# Substitutions in a minibinder against a Pedobacter Zn-ribbon protein

The target is a DUF2116 family Zn-ribbon domain-containing protein from Pedobacter.

Target sequence: MGNCLDCGKKLSGRLDKKFCDDYCRGHYNNELNKNKNTALKEINSILKKNAAILQKLEEKGVTKLTQQMLIVAGFDFNFFTHQLSGQAGEVYNCCYNYGYCFVTENELVLKVIGDRNKF

Starting binder, the first template: QLEEFRRRFAAVPDDGLPELLAEFLEFFIEAAAGEGNFPPPEVRERAKEELAEEFERDPTGETAEQLAALKDDEANARLILEIGRRYARRNQ

Structure prediction before any mutation:
Amino acid sequence: MGNCLDCGKKLSGRLDKKFCDDYCRGHYNNELNKNKNTALKEINSILKKNAAILQKLEEKGVTKLTQQMLIVAGFDFNFFTHQLSGQAGEVYNCCYNYGYCFVTENELVLKVIGDRNKF
Amino acid sequence: QLEEFRRRFAAVPDDGLPELLAEFLEFFIEAAAGEGNFPPPEVRERAKEELAEEFERDPTGETAEQLAALKDDEANARLILEIGRRYARRNQ
Repeated sequence: MGNCLDCGKKLSGRLDKKFCDDYCRGHYNNELNKNKNTALKEINSILKKNAAILQKLEEKGVTKLTQQMLIVAGFDFNFFTHQLSGQAGEVYNCCYNYGYCFVTENELVLKVIGDRNKF
Repeated sequence: QLEEFRRRFAAVPDDGLPELLAEFLEFFIEAAAGEGNFPPPEVRERAKEELAEEFERDPTGETAEQLAALKDDEANARLILEIGRRYARRNQ
């Protein structure tokens, strides 16, 4: 015997009962799905912002810069979609089809990764 | 807010350029930061200081061009580049 997972009221009846009624069950499940969708949107928003920053720089012909420039542009280094190895074995972090590779602790180079039209 | 910087830029003497640059970079960075606390404030402050130092060291160089490239607004991009050119003339 416990409390409703949605509204917190004391439950009666079966020992394994989780909700007062169909309304509480539906509301609880909708809130769970809403929270999951919110987290996905937040992560996608960060990745899209990162990619847009890299895209702007590439479109203006920028191929080498410091991480400070990306920091002030609002780039979040904790978020990328995947990693690729370059021809010399260097590691590119990729936000969708826009990659960057650190060549020193503070300097990085940008690269447009081939066609990734599946996204 | 851009019109305020343009007015101040037109009126500022050369010895006031460092302060104007610092305020413009702050305005620029706040507009780009988005919502939330990332990056942490101390990281942002250090990055701003380092970019200002780099800009002052080479005001028509890559830092100025990259800052301009990050702006969608042509007027903001032109202002960054004009501040850089004036800085370069001041240093001659």

All structures and binding effects here are predicted by computation, not measured.

## Trial 1: L70→K

Problem: Is L70→K an upgrade?

Solution: No, it is a large predicted downgrade. In the binder's fourth helix, L70 rests against target L57, M69 and A73. Lysine leaves no reliable binding pose, probably because its charge suits this nonpolar patch poorly.

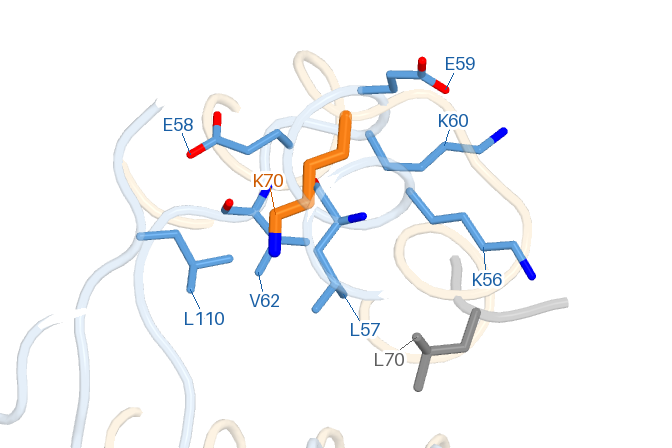
L70→K overlaid on the template's pose near target K56, L57 and K60, with the old side chain gray, the new one orange and target residues blue. The close-ups each come from a single predicted structure, whose polar contacts are dashed; the discussion ignores those that don't recur across predictions.

## Trial 2: A32→V and F38→V

Problem: How do A32→V and F38→V alter the way the binder recognises the target?

Solution: Predicted recognition is essentially unchanged. In the binder's second helix, A32 only grazes target V72 and A73, whereas valine packs against A73. Shrinking loop residue F38 removes its contact with target D76. The effects may cancel, and neither substitution is kept.

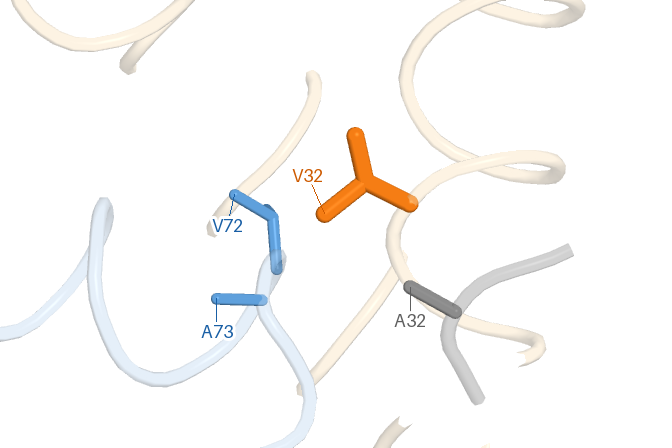
A32→V beside target V72 and A73.

## Trial 3: L51→N

Problem: Does the L51→N variant lose affinity for the target?

Solution: Yes, predicted affinity falls sharply. From the binder's third helix, L51 meets target Q68, M69 and V72. With the smaller, polar asparagine, no dependable pose emerges, suggesting that leucine's nonpolar fit matters.

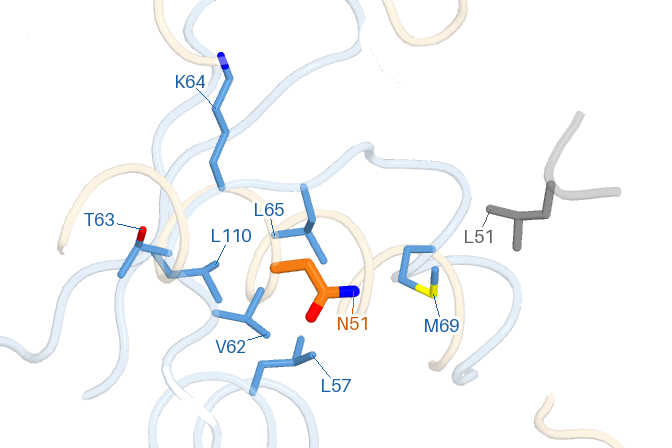
L51→N overlaid on the template's pose, with target L65 and M69.

## Trial 4: A47→F

Problem: Is A47→F an upgrade?

Solution: No, it is modelled as a major downgrade. A47, in the binder's third helix, lies against target Q68 and I71. Phenylalanine gives no convincing complex, likely because there is no room for its ring.

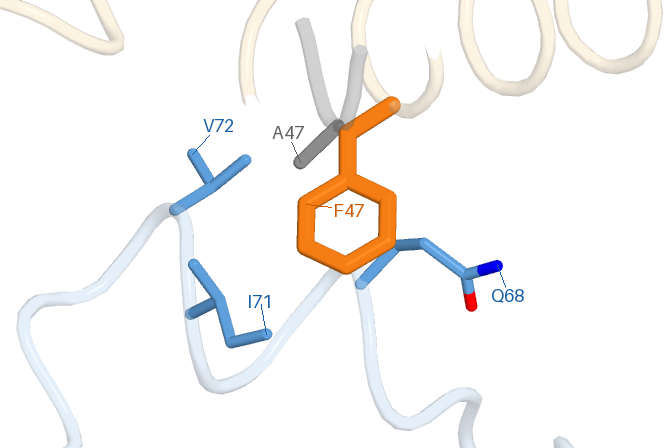
A47→F beside target Q68, I71 and V72.

## Trial 5: A47→V

Problem: How does A47→V alter recognition of the target?

Solution: Predicted recognition worsens. Valine still touches target Q68 and I71, but binder E50 and L51 stop packing against Q68. Even modest extra bulk seems to hold the helices apart.

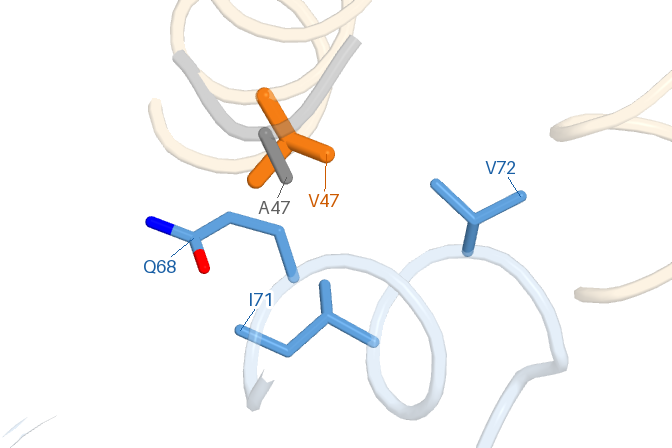
A47→V beside target Q68, I71 and V72.

## Trial 6: L67→I

Problem: Does the L67→I variant lose affinity?

Solution: Yes, a large loss is predicted. L67, in the binder's fourth helix, contacts target M69, while isoleucine yields no trustworthy pose. Both are nonpolar, so isoleucine's branching near the backbone may disturb the helix or its fit.

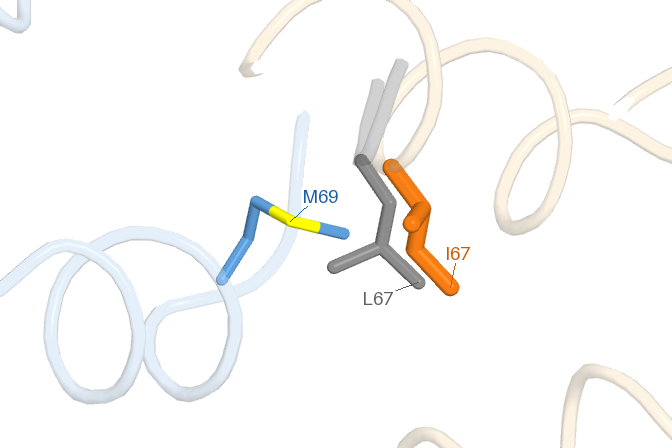
L67→I beside target M69.

## Trial 7: N91→A

Problem: Is N91→A an upgrade?

Solution: No, it is a predicted downgrade. Neither residue, at the end of the binder's fifth helix, holds a steady contact with the target, so the contacts leave this result unexplained.

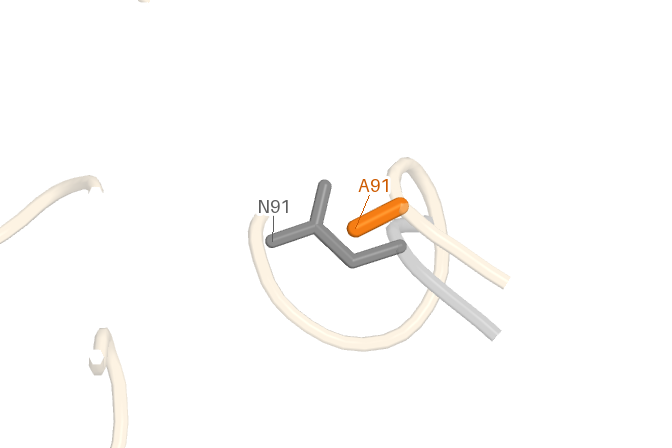
N91→A, with no target residue close enough to draw.

## Trial 8: L51→F and L67→E

Problem: How do L51→F and L67→E alter recognition?

Solution: Modelled recognition worsens greatly. Both binder leucines touch target M69, and L51 also meets Q68 and V72. The variant has no reliable pose. Aromatic bulk, a new charge or both could be responsible.

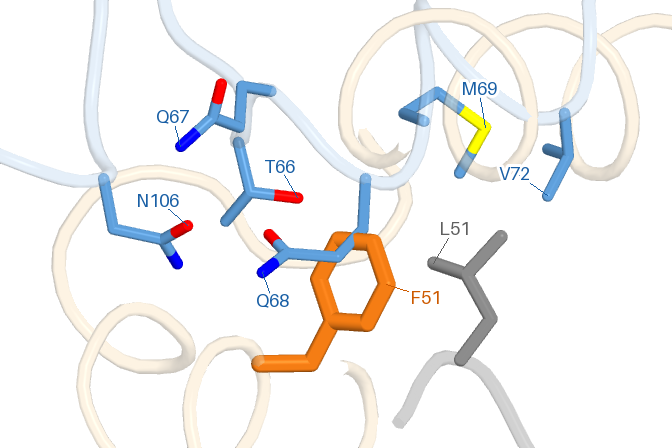
L51→F overlaid on the template's pose near target Q68, M69 and V72.

## Trial 9: E54→Q

Problem: Does the E54→Q variant lose affinity?

Solution: No, it gains predicted affinity. E54, in the binder's third helix, has no steady target partner. Glutamine forms a hydrogen bond with target strand residue T66, although binder L51 loses contact with Q68. A neutral amide, able to donate and accept hydrogen bonds, seems to suit this polar spot. The variant becomes the template.

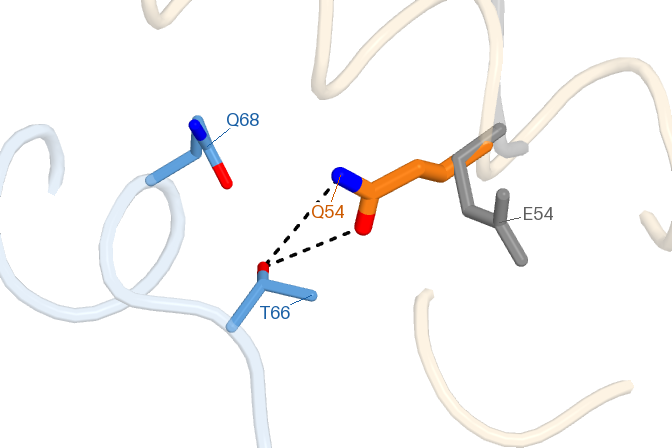
E54→Q beside target T66 and Q68.

## Trial 10: E49→A

Problem: Is E49→A an upgrade?

Solution: Yes, it is a predicted upgrade, and it joins the template. Neither residue steadily touches the target. Elsewhere, binder F38 and T63 gain packing against target G74 and M69 respectively, and binder A69 gains a backbone hydrogen bond to target K60. Binder E50 loses its hydrogen bond to target Q68, and binder Q66 leaves target V62. Alanine may act indirectly by steadying the third helix.

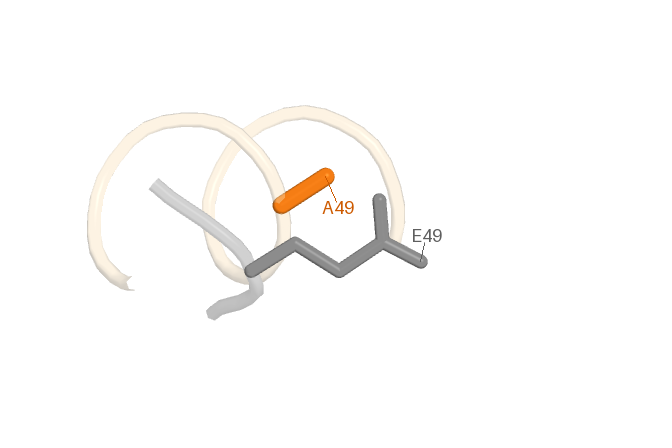
E49→A, with no target residue close enough to draw.

## Trial 11: F28→L

Problem: How does F28→L alter recognition?

Solution: Recognition is predicted to worsen. F28, in the binder's second helix, covers target V72 and A73, whereas leucine only brushes V72. Binder F38 also loses target G74 and F75, and binder P39 loses target I71. The ring may help position this neighbouring loop.

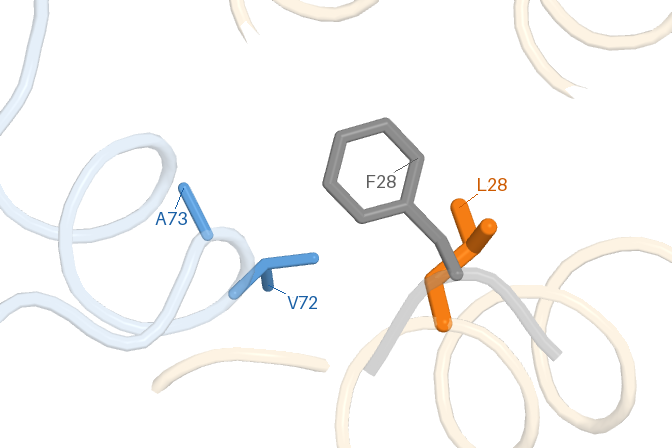
F28→L beside target V72 and A73.

## Trial 12: Q54→E

Problem: Does the Q54→E variant lose affinity?

Solution: Yes, predicted affinity is lost. Binder Q54 now hydrogen-bonds to target T66 and Q68, but glutamate holds neither. The contacts gained in trial 10 also vanish, although binder Q66 regains target V62. This reversal supports a preference for the amide.

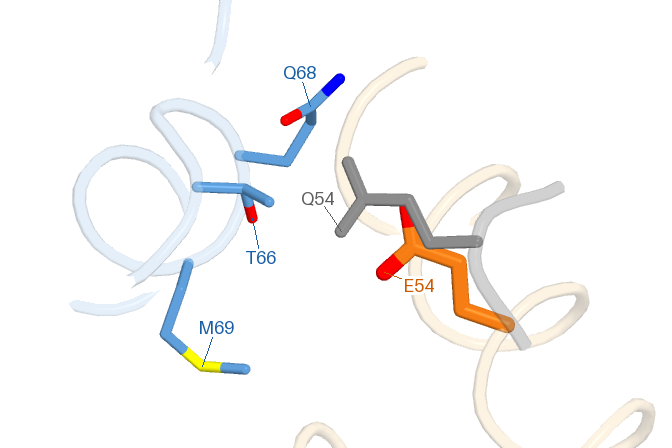
Q54→E beside target T66, Q68 and M69.

## Trial 13: L70→R

Problem: Is L70→R an upgrade?

Solution: No, it is a steep predicted downgrade. Binder L70 packs against target L57, M69 and A73 and makes a backbone hydrogen bond to K56. Like lysine, arginine gives no credible pose, again suggesting that this patch tolerates positive charge poorly.

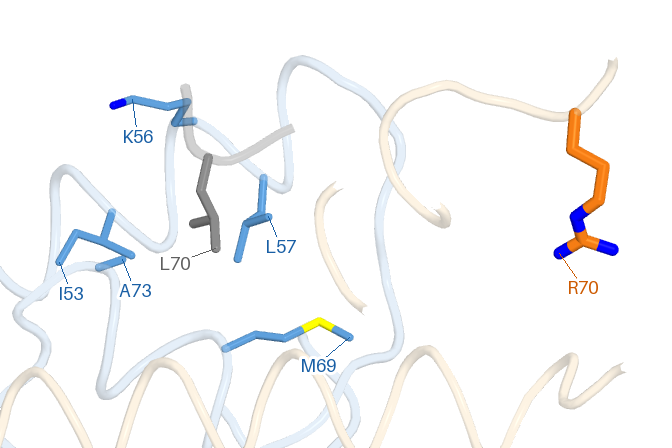
L70→R overlaid on the template's pose near target L57, M69 and A73.

## Trial 14: K71→Y and N76→T

Problem: How do K71→Y and N76→T alter recognition?

Solution: Predicted recognition improves, and both enter the template. Binder loop position 71 keeps its backbone hydrogen bond to target K60, while position 76, in the fifth helix, still has no steady target contact. Binder D72 gains a salt bridge with K60, although binder F28 stops packing against target V72 and A73, and binder A32 against A73. Removing a positive charge near K60 may help, but neither substitution is tested alone.

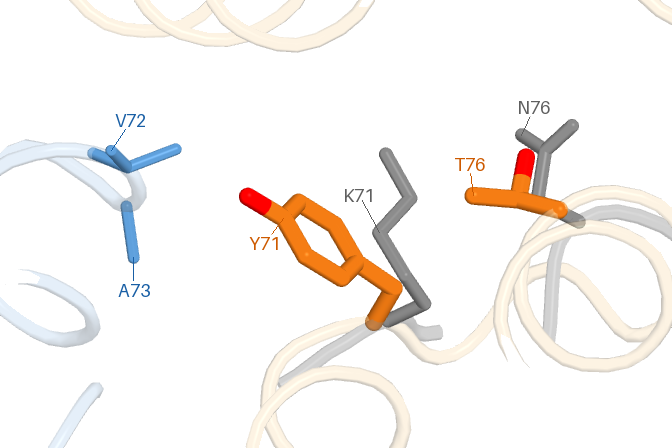
K71→Y and N76→T, with target V72 and A73.

## Trial 15: L51→E and A69→W

Problem: Does the variant with L51→E and A69→W lose affinity?

Solution: Yes, computed affinity drops heavily. Binder L51 touches target M69, and binder A69, in the fourth helix, makes a backbone hydrogen bond to target K60. No dependable pose remains. Charge beside the methionine or tryptophan's bulk could each explain this.

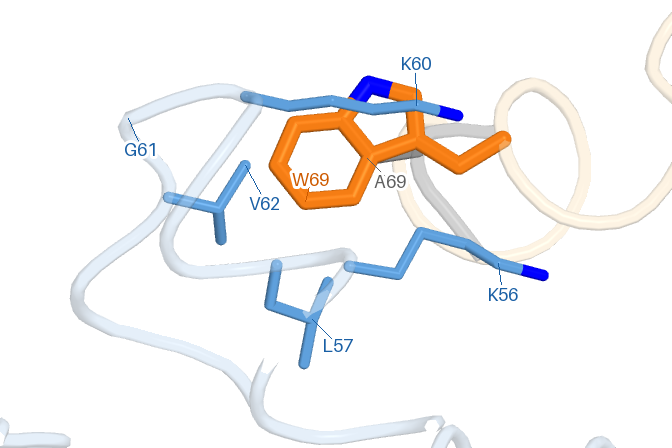
A69→W overlaid on the template's pose near target K56, L57 and K60.

## Trial 16: T63→L

Problem: Is T63→L an upgrade?

Solution: No, a downgrade is predicted. T63, in the binder's fourth helix, sits against target M69, which leucine hardly reaches. Binder A69 gains packing against target K60, but the D72 salt bridge to K60 disappears, as does binder V43's contact with target I71. The larger side chain may shift the fit.

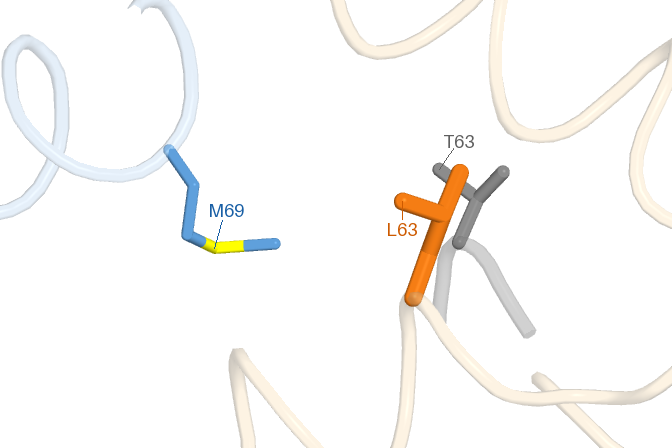
T63→L beside target M69.

## Trial 17: A33→G

Problem: How does A33→G alter recognition?

Solution: Modelled recognition is about the same. At this position in the binder's second helix, both residues only skim target K49, so the methyl group seems dispensable. Binder F38 and L51 pick up target F75 and Q68 respectively, but the template keeps alanine.

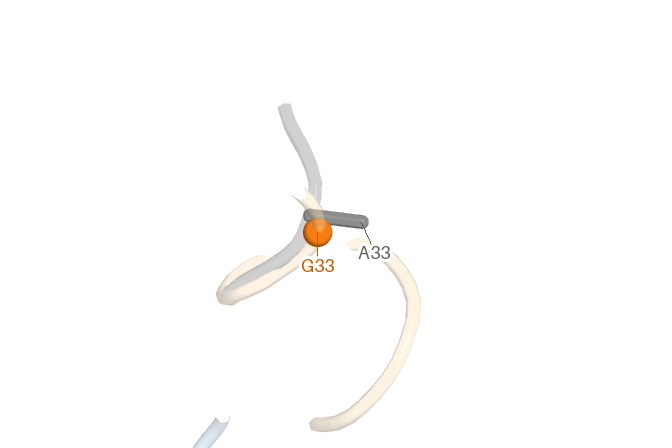
A33→G, with no target residue close enough to draw.

## Trial 18: Q66→L and L67→E

Problem: Does the variant with Q66→L and L67→E lose affinity?

Solution: Yes, predicted affinity declines. In the binder's fourth helix, L66 keeps contact with target L65 and M69 and adds V62, but cannot make glutamine's hydrogen bond to the K64 backbone. E67 only grazes target M69 and V72, and binder D72 loses its salt bridge to K60. Either substitution could be responsible. A pose survives, so glutamate at 67 does not always abolish one.

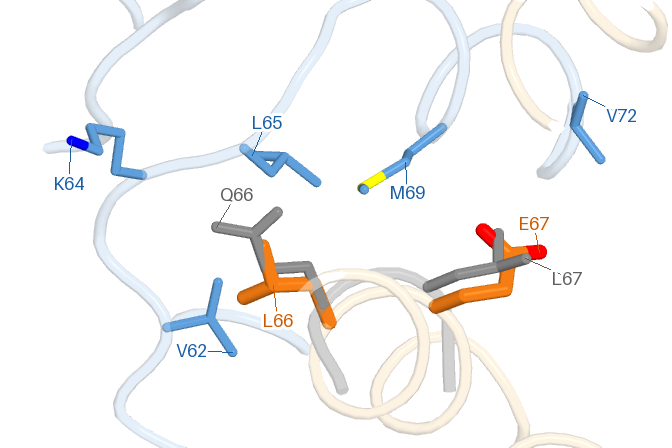
Q66→L and L67→E beside target V62, K64, L65, M69 and V72.

## What this target wants from a binder

The best design carries E49→A, E54→Q, K71→Y and N76→T. It is predicted to bind far better than the start, with a confidently modelled interface.

Final binder: QLEEFRRRFAAVPDDGLPELLAEFLEFFIEAAAGEGNFPPPEVRERAKAELAEQFERDPTGETAEQLAALYDDEATARLILEIGRRYARRNQ

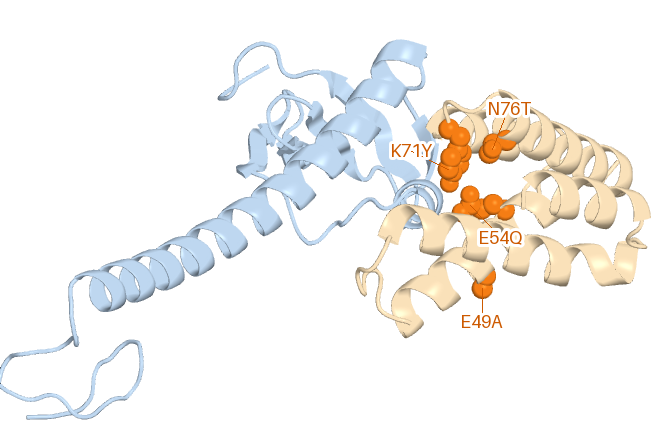
The final complex, with the target pale blue, the binder pale orange and substituted side chains as orange spheres.

The predictions favor a closely fitted nonpolar centre around target M69, with leucines at binder positions 51, 67 and 70 and a compact threonine at 63. They favor alanine at 47, against target Q68 and I71, and phenylalanine over leucine at 28. Binder I29, P39 and V43 cover target V72 and I71, though they are never varied.

Around this centre, the predictions favor glutamine at binder position 54, facing target T66 and Q68. The best design also pairs binder Q66 with the target K64 backbone and binder D72 with target K56 and K60. A49 and the Y71 and T76 pair appear to help indirectly.

The changes to avoid, on these predictions, are positive charge at binder position 70, extra bulk at 47, a small polar residue at 51 and glutamate at 54. Even conservative swaps need care, as isoleucine at 67 shows.